The starting design is a 70-residue minibinder that lays its second and third helices against a mostly helical surface of a YutG/PgpA domain-containing protein. All structures and binding outcomes described here are predictions from modeled complexes, not measurements.

Target sequence: MINMNKKLKMSELEQKARELLEERGVTLKDIAELVYYLQSNYHENLSLEDCLYNVDRVLEKREVQNAILTGIQLDKLAEKKMLEEPLQKTIETDEGLYGVDEIIAFSIVNVYGSIGFTNYGYIDKQKPGILKRLNDKSTGECHTFLDDIVGAIAAAASSRLAHSAVHE

Starting binder sequence: QTPNEILMEKLVAEVRAEFEELKKQGLVSKKSSGKIMHRVYYWEQEYFADDLDIAVDFLEAVNKIIKEFQ

In silico complex, binder last:
Amino acid sequence: MINMNKKLKMSELEQKARELLEERGVTLKDIAELVYYLQSNYHENLSLEDCLYNVDRVLEKREVQNAILTGIQLDKLAEKKMLEEPLQKTIETDEGLYGVDEIIAFSIVNVYGSIGFTNYGYIDKQKPGILKRLNDKSTGECHTFLDDIVGAIAAAASSRLAHSAVHE
Amino acid sequence: QTPNEILMEKLVAEVRAEFEELKKQGLVSKKSSGKIMHRVYYWEQEYFADDLDIAVDFLEAVNKIIKEFQ
């Protein structure tokens, strides 16, 4: 009963965004582990459940949900070779000067101010956990947008958690 | 070396000195690290708001120090 009630309160957009992450091989636990990576050295008694709670709150934002849908759709189309050139090659190869994938990631972290941007930059540089797997180019999978989106969700959740700790 | 790089290096040195002092007192903990980190976030916003690359380098340097002392 509890799970059905929670599911009925979730918007269809939020539900779809969560399903797309899972479909692309990213669990919310994977993202919560990135949050833990970012924050565990500064918070006594930080649990993975605390990290997961903040990931859930980030996923409730409409801007985040739309970023997920958009980026994953483009990754999928690139994998299926369904984009027109030159966009197909640009996304498929994760072209360094493209930059639109980072812009979509910034739309997620912008919800949480400058701390969000800094944490996003840091985790993108470090590429721990799931981000290492998403950046493995040998698999033939296209994660041009997904890698940035996952890092941005983790950075946003970390910034949210950091603000909560200050006010406690 | 730019002015922002010079300032960042000075602030990293202050963070390290603060951790060295905490270590001498036996006070290094996640709680004391959290207090320093709140100041680091305020410094980042105050001095590096328009320079994301320096802000990220600053956070990276501070995280290395925290790991060294914990």
């Amino acid at each position: 009963m509890i799970n059905m009630n929670k599911k009925l309160k979730m918007s269809e957009l939020e539900q779809k965004a969560r399903e797309l992450l899972e479909e692309r091989g990213v669990t919310l636990k994977d993202i919560a582990e990135l949050v833990y990576y970012l924050q565990s050295n500064y918070h006594e008694n930080l649990s993975l459940e605390d990290c997961l709670y903040n990931v859930d709150r980030v996923l409730e934002k409409r801007e985040v949900q739309n970023a997920i849908l958009t980026g994953i759709q483009l990754d999928k189309l690139a994998e299926k070779k369904m984009l027109e050139e030159p966009l197909q090659k640009t996304i498929e190869t994760d072209e360094g000067l493209y930059g639109v994938d980072e812009i979509i990631a910034f739309s997620i972290v912008n919800v949480y101010g400058s701390i969000g941007f800094t944490n996003y930059g840091y985790i993108d540089k470090q590429k721990p956990g799931i981000l290492k797997r998403l950046n493995d180019k040998s698999t033939g999978e296209c994660h041009t947008f997904l890698d940035d989106i996952v890092g941005a969700i983790a950075a946003a959740a970390s910034s949210r958690l950091a603000h909560s700790a200050v006010h406690e | 070396q730019t002015p922002n790089e010079i300032l960042m290096e000075k602030l990293v040195a202050e963070v390290r000195a603060e951790f060295e002092e905490l270590k001498k007192q036996g006070l290094v903990s996640k709680k004391s690290s959290g207090k320093i980190m709140h100041r680091v976030y305020y410094w980042e916003q105050e001095y590096f708001a328009d320079d994301l690359d320096i802000a990220v380098d600053f956070l990276e340097a501070v995280n290395k120090i925290i790991k060294e002392f914990q």

The binder's second helix runs from the target's Ser40–Glu44 segment across to its Ile115 and Thr118. The third helix follows the target from Phe117 to Gln126 and ends near its Asn41. Each trial is compared with the parent sequence, meaning the best design up to that point.

Trial 1 makes K30I in the second helix, where binder Lys30 hydrogen-bonds to the backbone of target Ser40 and rests against the target's loop residues His43 and Glu44. Computed binding goes down, and the mutation is dropped. The variant has no reliable placement on the target. An isoleucine side chain cannot donate a hydrogen bond, which probably matters beside exposed backbone.

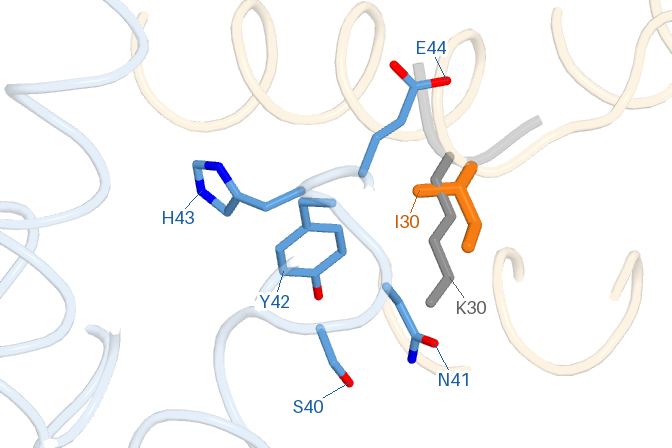
K30I beside target Ser40 to Glu44, with the old side chain in gray, the new one in orange and target residues in blue. Only one of the repeated predictions is pictured each time, with dashes for its possible hydrogen bonds; the text follows the consensus of the predictions, so the two can differ.

Trial 2 tests L59F in the third helix, where binder Leu59 packs against target Thr118 and Tyr122. The predicted effect is neutral, so the parent sequence stays. Phenylalanine keeps both neighbors and also reaches target Asn119, suggesting that the site has room for a larger hydrophobic group but gains little from it.

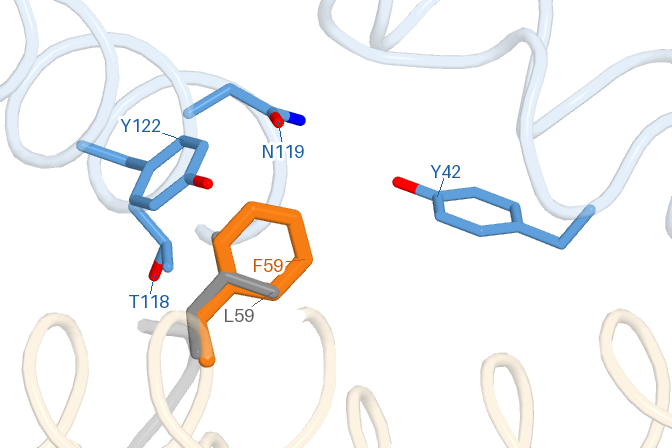
L59F with target Tyr42, Thr118, Asn119 and Tyr122.

Trial 3 combines L59N+E60R. Next to Leu59, binder Glu60 lies against target Tyr122 and Lys125, forms a salt bridge with that lysine and hydrogen-bonds to target Gln126. The pair is disfavored by the calculation and set aside. Its binding mode is uncertain, but either a polar amide in a packing position or a positive charge facing the lysine could be responsible.

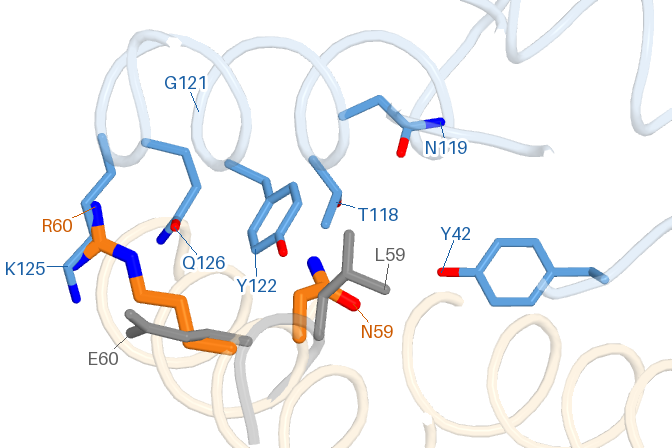
L59N+E60R overlaid on the parent pose, near target Thr118, Tyr122, Lys125 and Gln126.

Trial 4 introduces K30N+S33N. Binder Lys30 bonds to the target's Ser40 backbone, while binder Ser33 only grazes target Asn41. The variant ranks far higher and becomes the parent sequence. Binder Asn30 now hydrogen-bonds to the backbone of target Ser40 and His43 and packs against target Asn41 and His43. Binder Asn33 bonds to the Asn41 backbone, while binder Gln70 loses its own bond to that backbone. Short amides seem well matched to this stretch of main chain, which would also fit the result with isoleucine, although the gain cannot be divided between the two mutations.

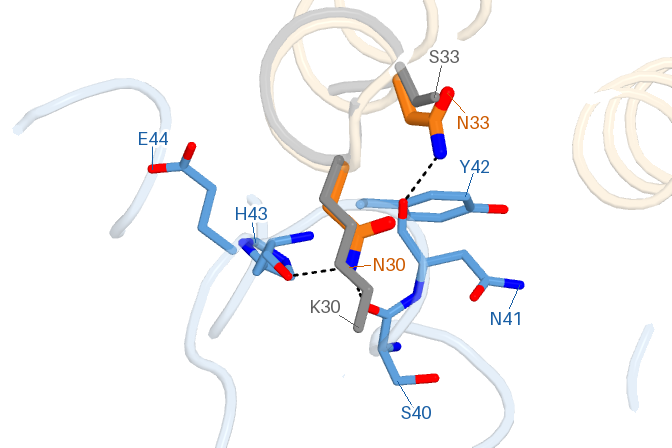
K30N+S33N along target Ser40 to Glu44.

Trial 5 makes H38Y+Q45R in the second helix. In the current parent sequence, binder His38 has no lasting contact with the target, and binder Gln45 just brushes target Ser114. Computed binding falls sharply, and neither mutation is kept. The model cannot place this variant with confidence, and the sparse original contacts do not explain so large a loss.

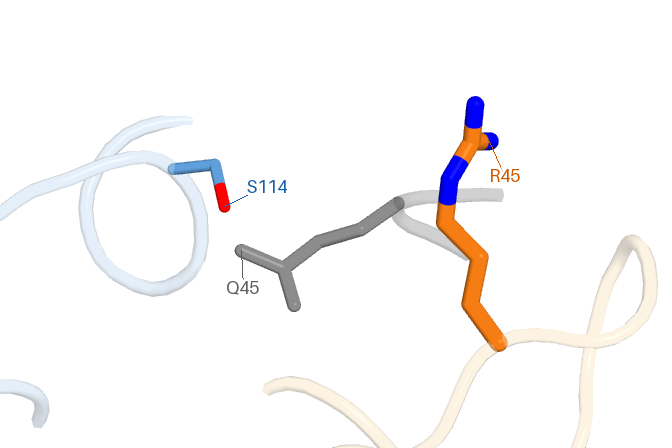
Q45R overlaid on the parent pose, beside target Ser114.

Trial 6 pairs M37T+L52I. Binder Met37 packs against target Tyr42, and binder Leu52 against target Phe117. The predicted effect is strongly negative, so both original residues remain. No dependable complex emerges. Both replacements branch close to the backbone, which may limit their reach toward the aromatic rings and make them less comfortable in a helix.

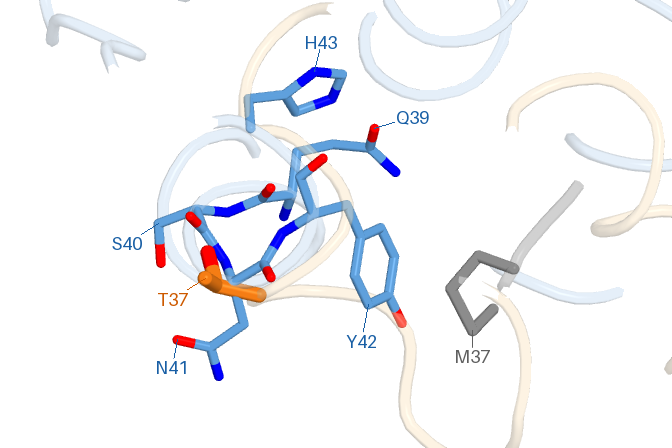
M37T overlaid on the parent pose, with target Gln39 to His43.

In trial 7, M37F+I66R changes two neighbors of target Tyr42: binder Met37, and binder Ile66, which also touches target Asn41. The calculation strongly disfavors the pair, and it is discarded. With the placement unresolved, one can only suppose that a rigid ring or a long charged chain disturbs the packing around the tyrosine.

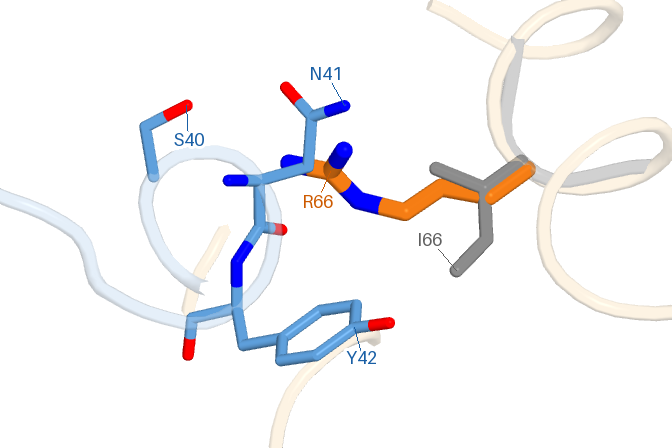
I66R overlaid on the parent pose, near target Ser40, Asn41 and Tyr42.

Trial 8 tests E44Q+V56D. Binder Glu44 hydrogen-bonds to and packs against target Thr118, while binder Val56 sits against target Thr118, Gly121 and Tyr122. The variant ranks far lower and is not carried forward. Its position on the target is uncertain. Glycine leaves a shallow hollow on a helix surface, and burying a charged aspartate there is plausibly costly, though the glutamine may contribute too.

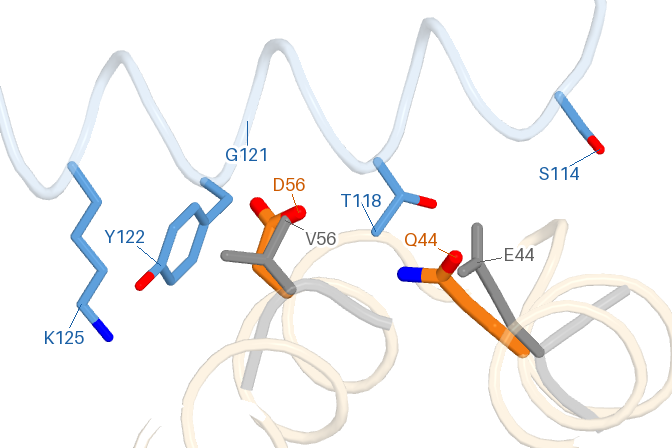
E44Q+V56D overlaid on the parent pose, with target Ser114, Thr118, Gly121, Tyr122 and Lys125.

Trial 9 makes H38I+N63Y. Binder His38 lacks a steady partner, whereas binder Asn63 hydrogen-bonds to target Tyr42 and Tyr122 and packs on the latter. Computed binding drops steeply, leaving the parent sequence in place. The model finds no convincing arrangement. A bulky ring probably cannot reproduce the compact polar link between the tyrosines, but the effect of H38I is not separated out.

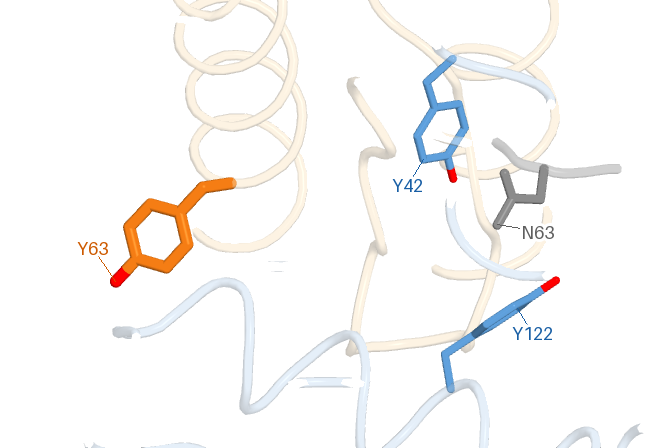
N63Y overlaid on the parent pose, with target Tyr42 and Tyr122.

Trial 10 combines K31Q+V56Q. Binder Lys31 rests against target Glu44, and binder Val56 covers the patch around target Gly121. This pair is heavily disfavored by the calculation and is dropped. No trustworthy pose is available to inspect. Together with trial 8, the result suggests that position 56 suits a small nonpolar side chain, although each test includes a second mutation.

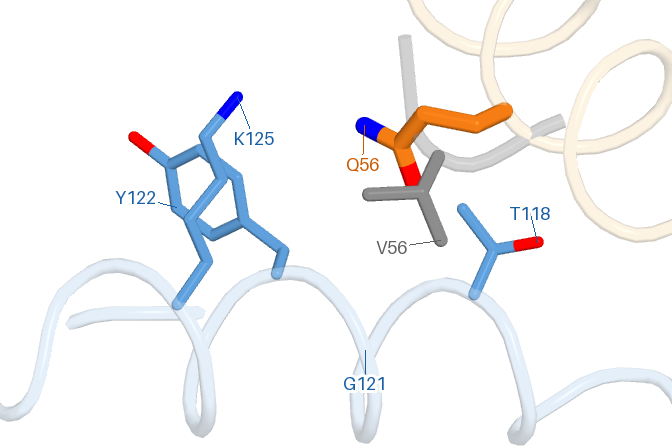
V56Q with target Thr118, Gly121, Tyr122 and Lys125.

Trial 11 tests Q45T+N63V, replacing binder Gln45, at the edge of target Ser114, and binder Asn63, which links the target's tyrosines. The predicted effect is large and negative, and the parent sequence is retained. The docking is again uncertain. Valine is close to asparagine in size but has no side-chain hydrogen bonding, so size alone may not suffice at position 63. The threonine could also play a part.

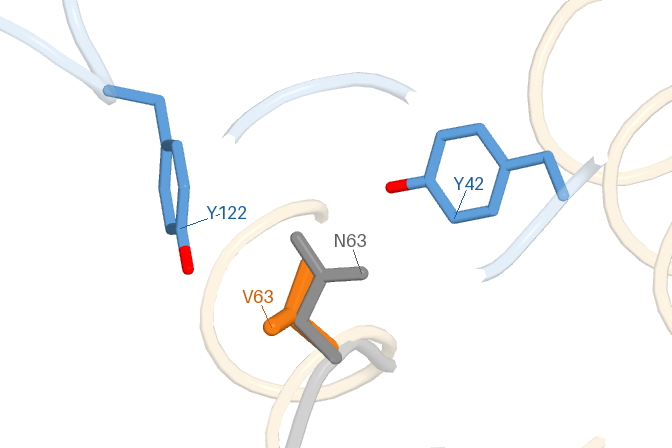
N63V overlaid on the parent pose, with target Tyr42 and Tyr122.

Trial 12 makes the single mutation E60L, at the binder glutamate that contacts target Tyr122, Lys125 and Gln126. The variant ranks much lower and is set aside. Leucine still packs on Tyr122, but the salt bridge to Lys125 and the hydrogen bond to Gln126 are gone. Binder Asn63 also loses its bond to Tyr122, while binder Val56 picks up contact with Lys125. Packing apparently cannot replace this polar network.

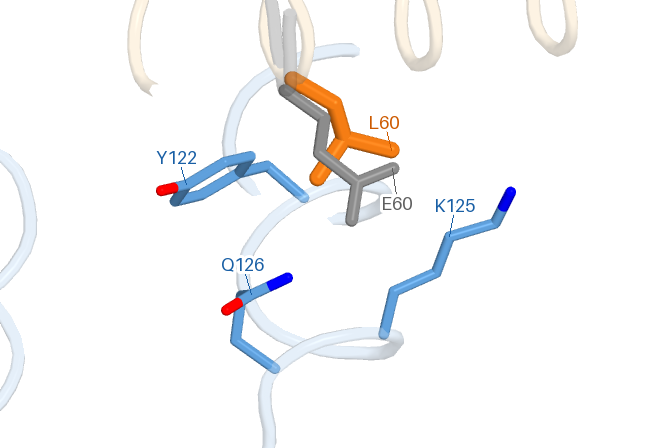
E60L with target Tyr122, Lys125 and Gln126.

Trial 13 tests E60R alone, at the same binder partner of target Lys125. Computed binding goes down by a wide margin, so glutamate stays. The complex cannot be modeled with confidence. Arginine removes the salt bridge and probably repels the lysine, which may also account for the loss in trial 3.

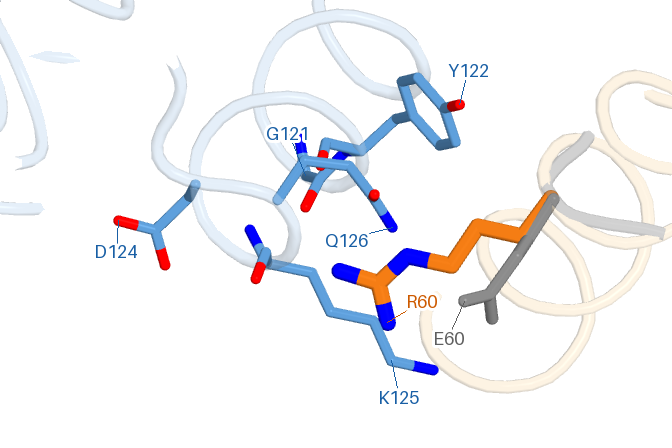
E60R overlaid on the parent pose, near target Tyr122, Asp124, Lys125 and Gln126.

Trial 14 introduces K31S+Q45D. Binder Lys31 packs against target Glu44, and binder Gln45 makes only glancing contact with target Ser114. The calculation favors the pair, which becomes the new parent sequence. Binder Ser31 keeps the packing, and both it and binder Asn30 gain backbone hydrogen bonds to target Glu44. Binder Asp45 now hydrogen-bonds to Ser114. A small residue at 31 may let the glutamate approach the binder's main chain, while a carboxylate is a good acceptor for a serine hydroxyl. Either change, or both, may supply the gain.

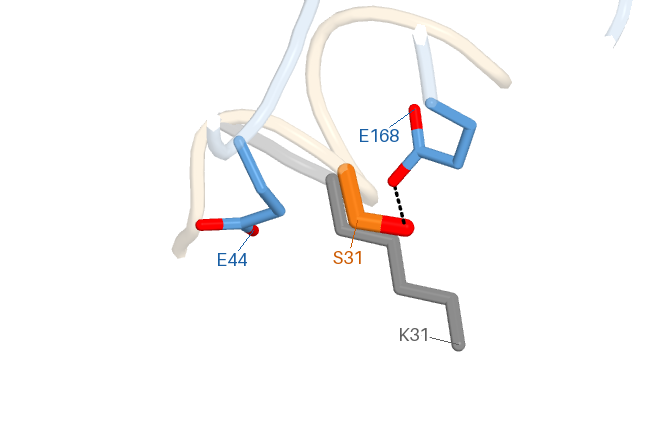
K31S with target Glu44 and Glu168.

Trial 15 makes E44I. In this parent sequence, binder Glu44 packs against target Thr118 but no longer hydrogen-bonds to it. Computed binding goes up, and the mutation is carried forward. Isoleucine contacts the same threonine, so no new partner explains the gain. A nonpolar side chain likely suits the threonine's methyl group and avoids the cost of partly burying an unpaired charge.

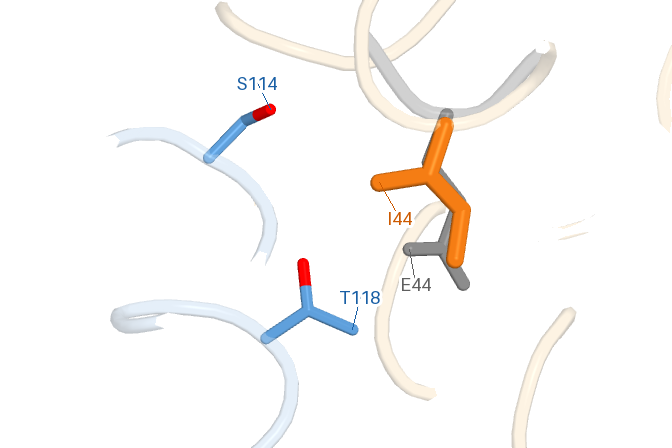
E44I with target Ser114 and Thr118.

Trial 16 combines M37F+D45T. Binder Met37 packs against target Tyr42, and binder Asp45 hydrogen-bonds to target Ser114. The variant ranks far lower, and both mutations are discarded. Binder Phe37 still meets Tyr42, but binder Thr45 loses the hydrogen bond and only skims target Ser114 and Ile115. Elsewhere, binder Asn33 gains packing on Tyr42, binder Ile44 reaches Ile115, and binder Tyr41 bonds to target Asn119. These additions evidently do not compensate. The lost bond or a poorer fit of the ring may be the cause, and both replacements also appear in earlier disfavored pairs.

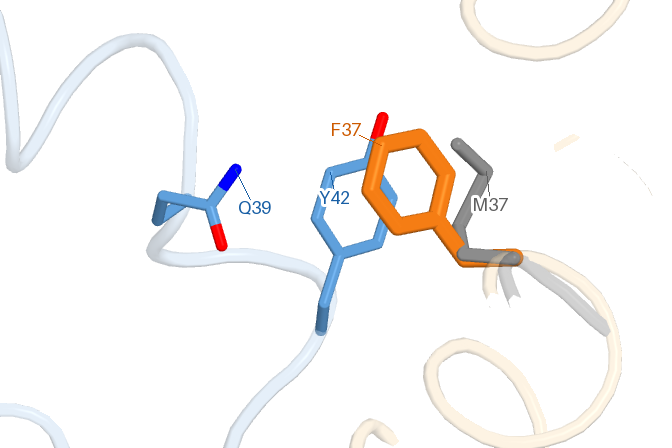
M37F with target Gln39 and Tyr42.

The best design overall is the one from trial 15, carrying K30N+K31S+S33N+E44I+Q45D. It ranks far above the start in predicted binding, and its interface is modeled with confidence.

Final binder sequence: QTPNEILMEKLVAEVRAEFEELKKQGLVSNSSNGKIMHRVYYWIDEYFADDLDIAVDFLEAVNKIIKEFQ

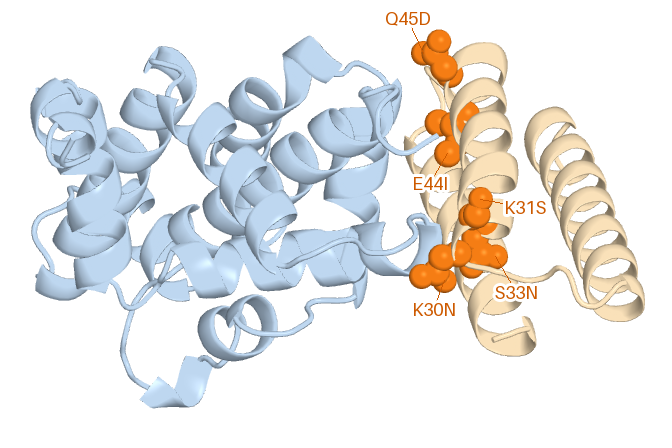
The final complex, with the target in pale blue, the binder in pale orange and side chains that differ from the start as orange spheres.

For this target, the predictions favor short polar residues along its Ser40–Glu44 segment: asparagine at binder positions 30 and 33 to bond with the backbone, and serine at 31 beside target Glu44. They also favor aspartate at 45, facing target Ser114. These preferences come from paired mutations. Single mutations give firmer support for isoleucine at 44, against target Thr118, and glutamate at 60, against target Lys125 and Gln126.

The best model also retains a nonpolar core, with binder Met37 and Ile66 on target Tyr42, binder Leu52 on target Phe117, and binder Val56 and Leu59 around target Thr118 and Tyr122. Phenylalanine is tolerated at 59. Binder Asn63 links the target's tyrosines. Among untested positions, binder Tyr41 packs on target Ile115 and Ala162 and bonds to target Gln39, and binder Asp57 forms a salt bridge with target Lys125.

The calculations argue most directly against isoleucine at binder position 30 and against leucine or arginine at 60. With less certainty, since the mutations come in pairs, they also disfavor polar residues at 56, arginine or threonine at 45, and replacing binder Met37 or Asn63.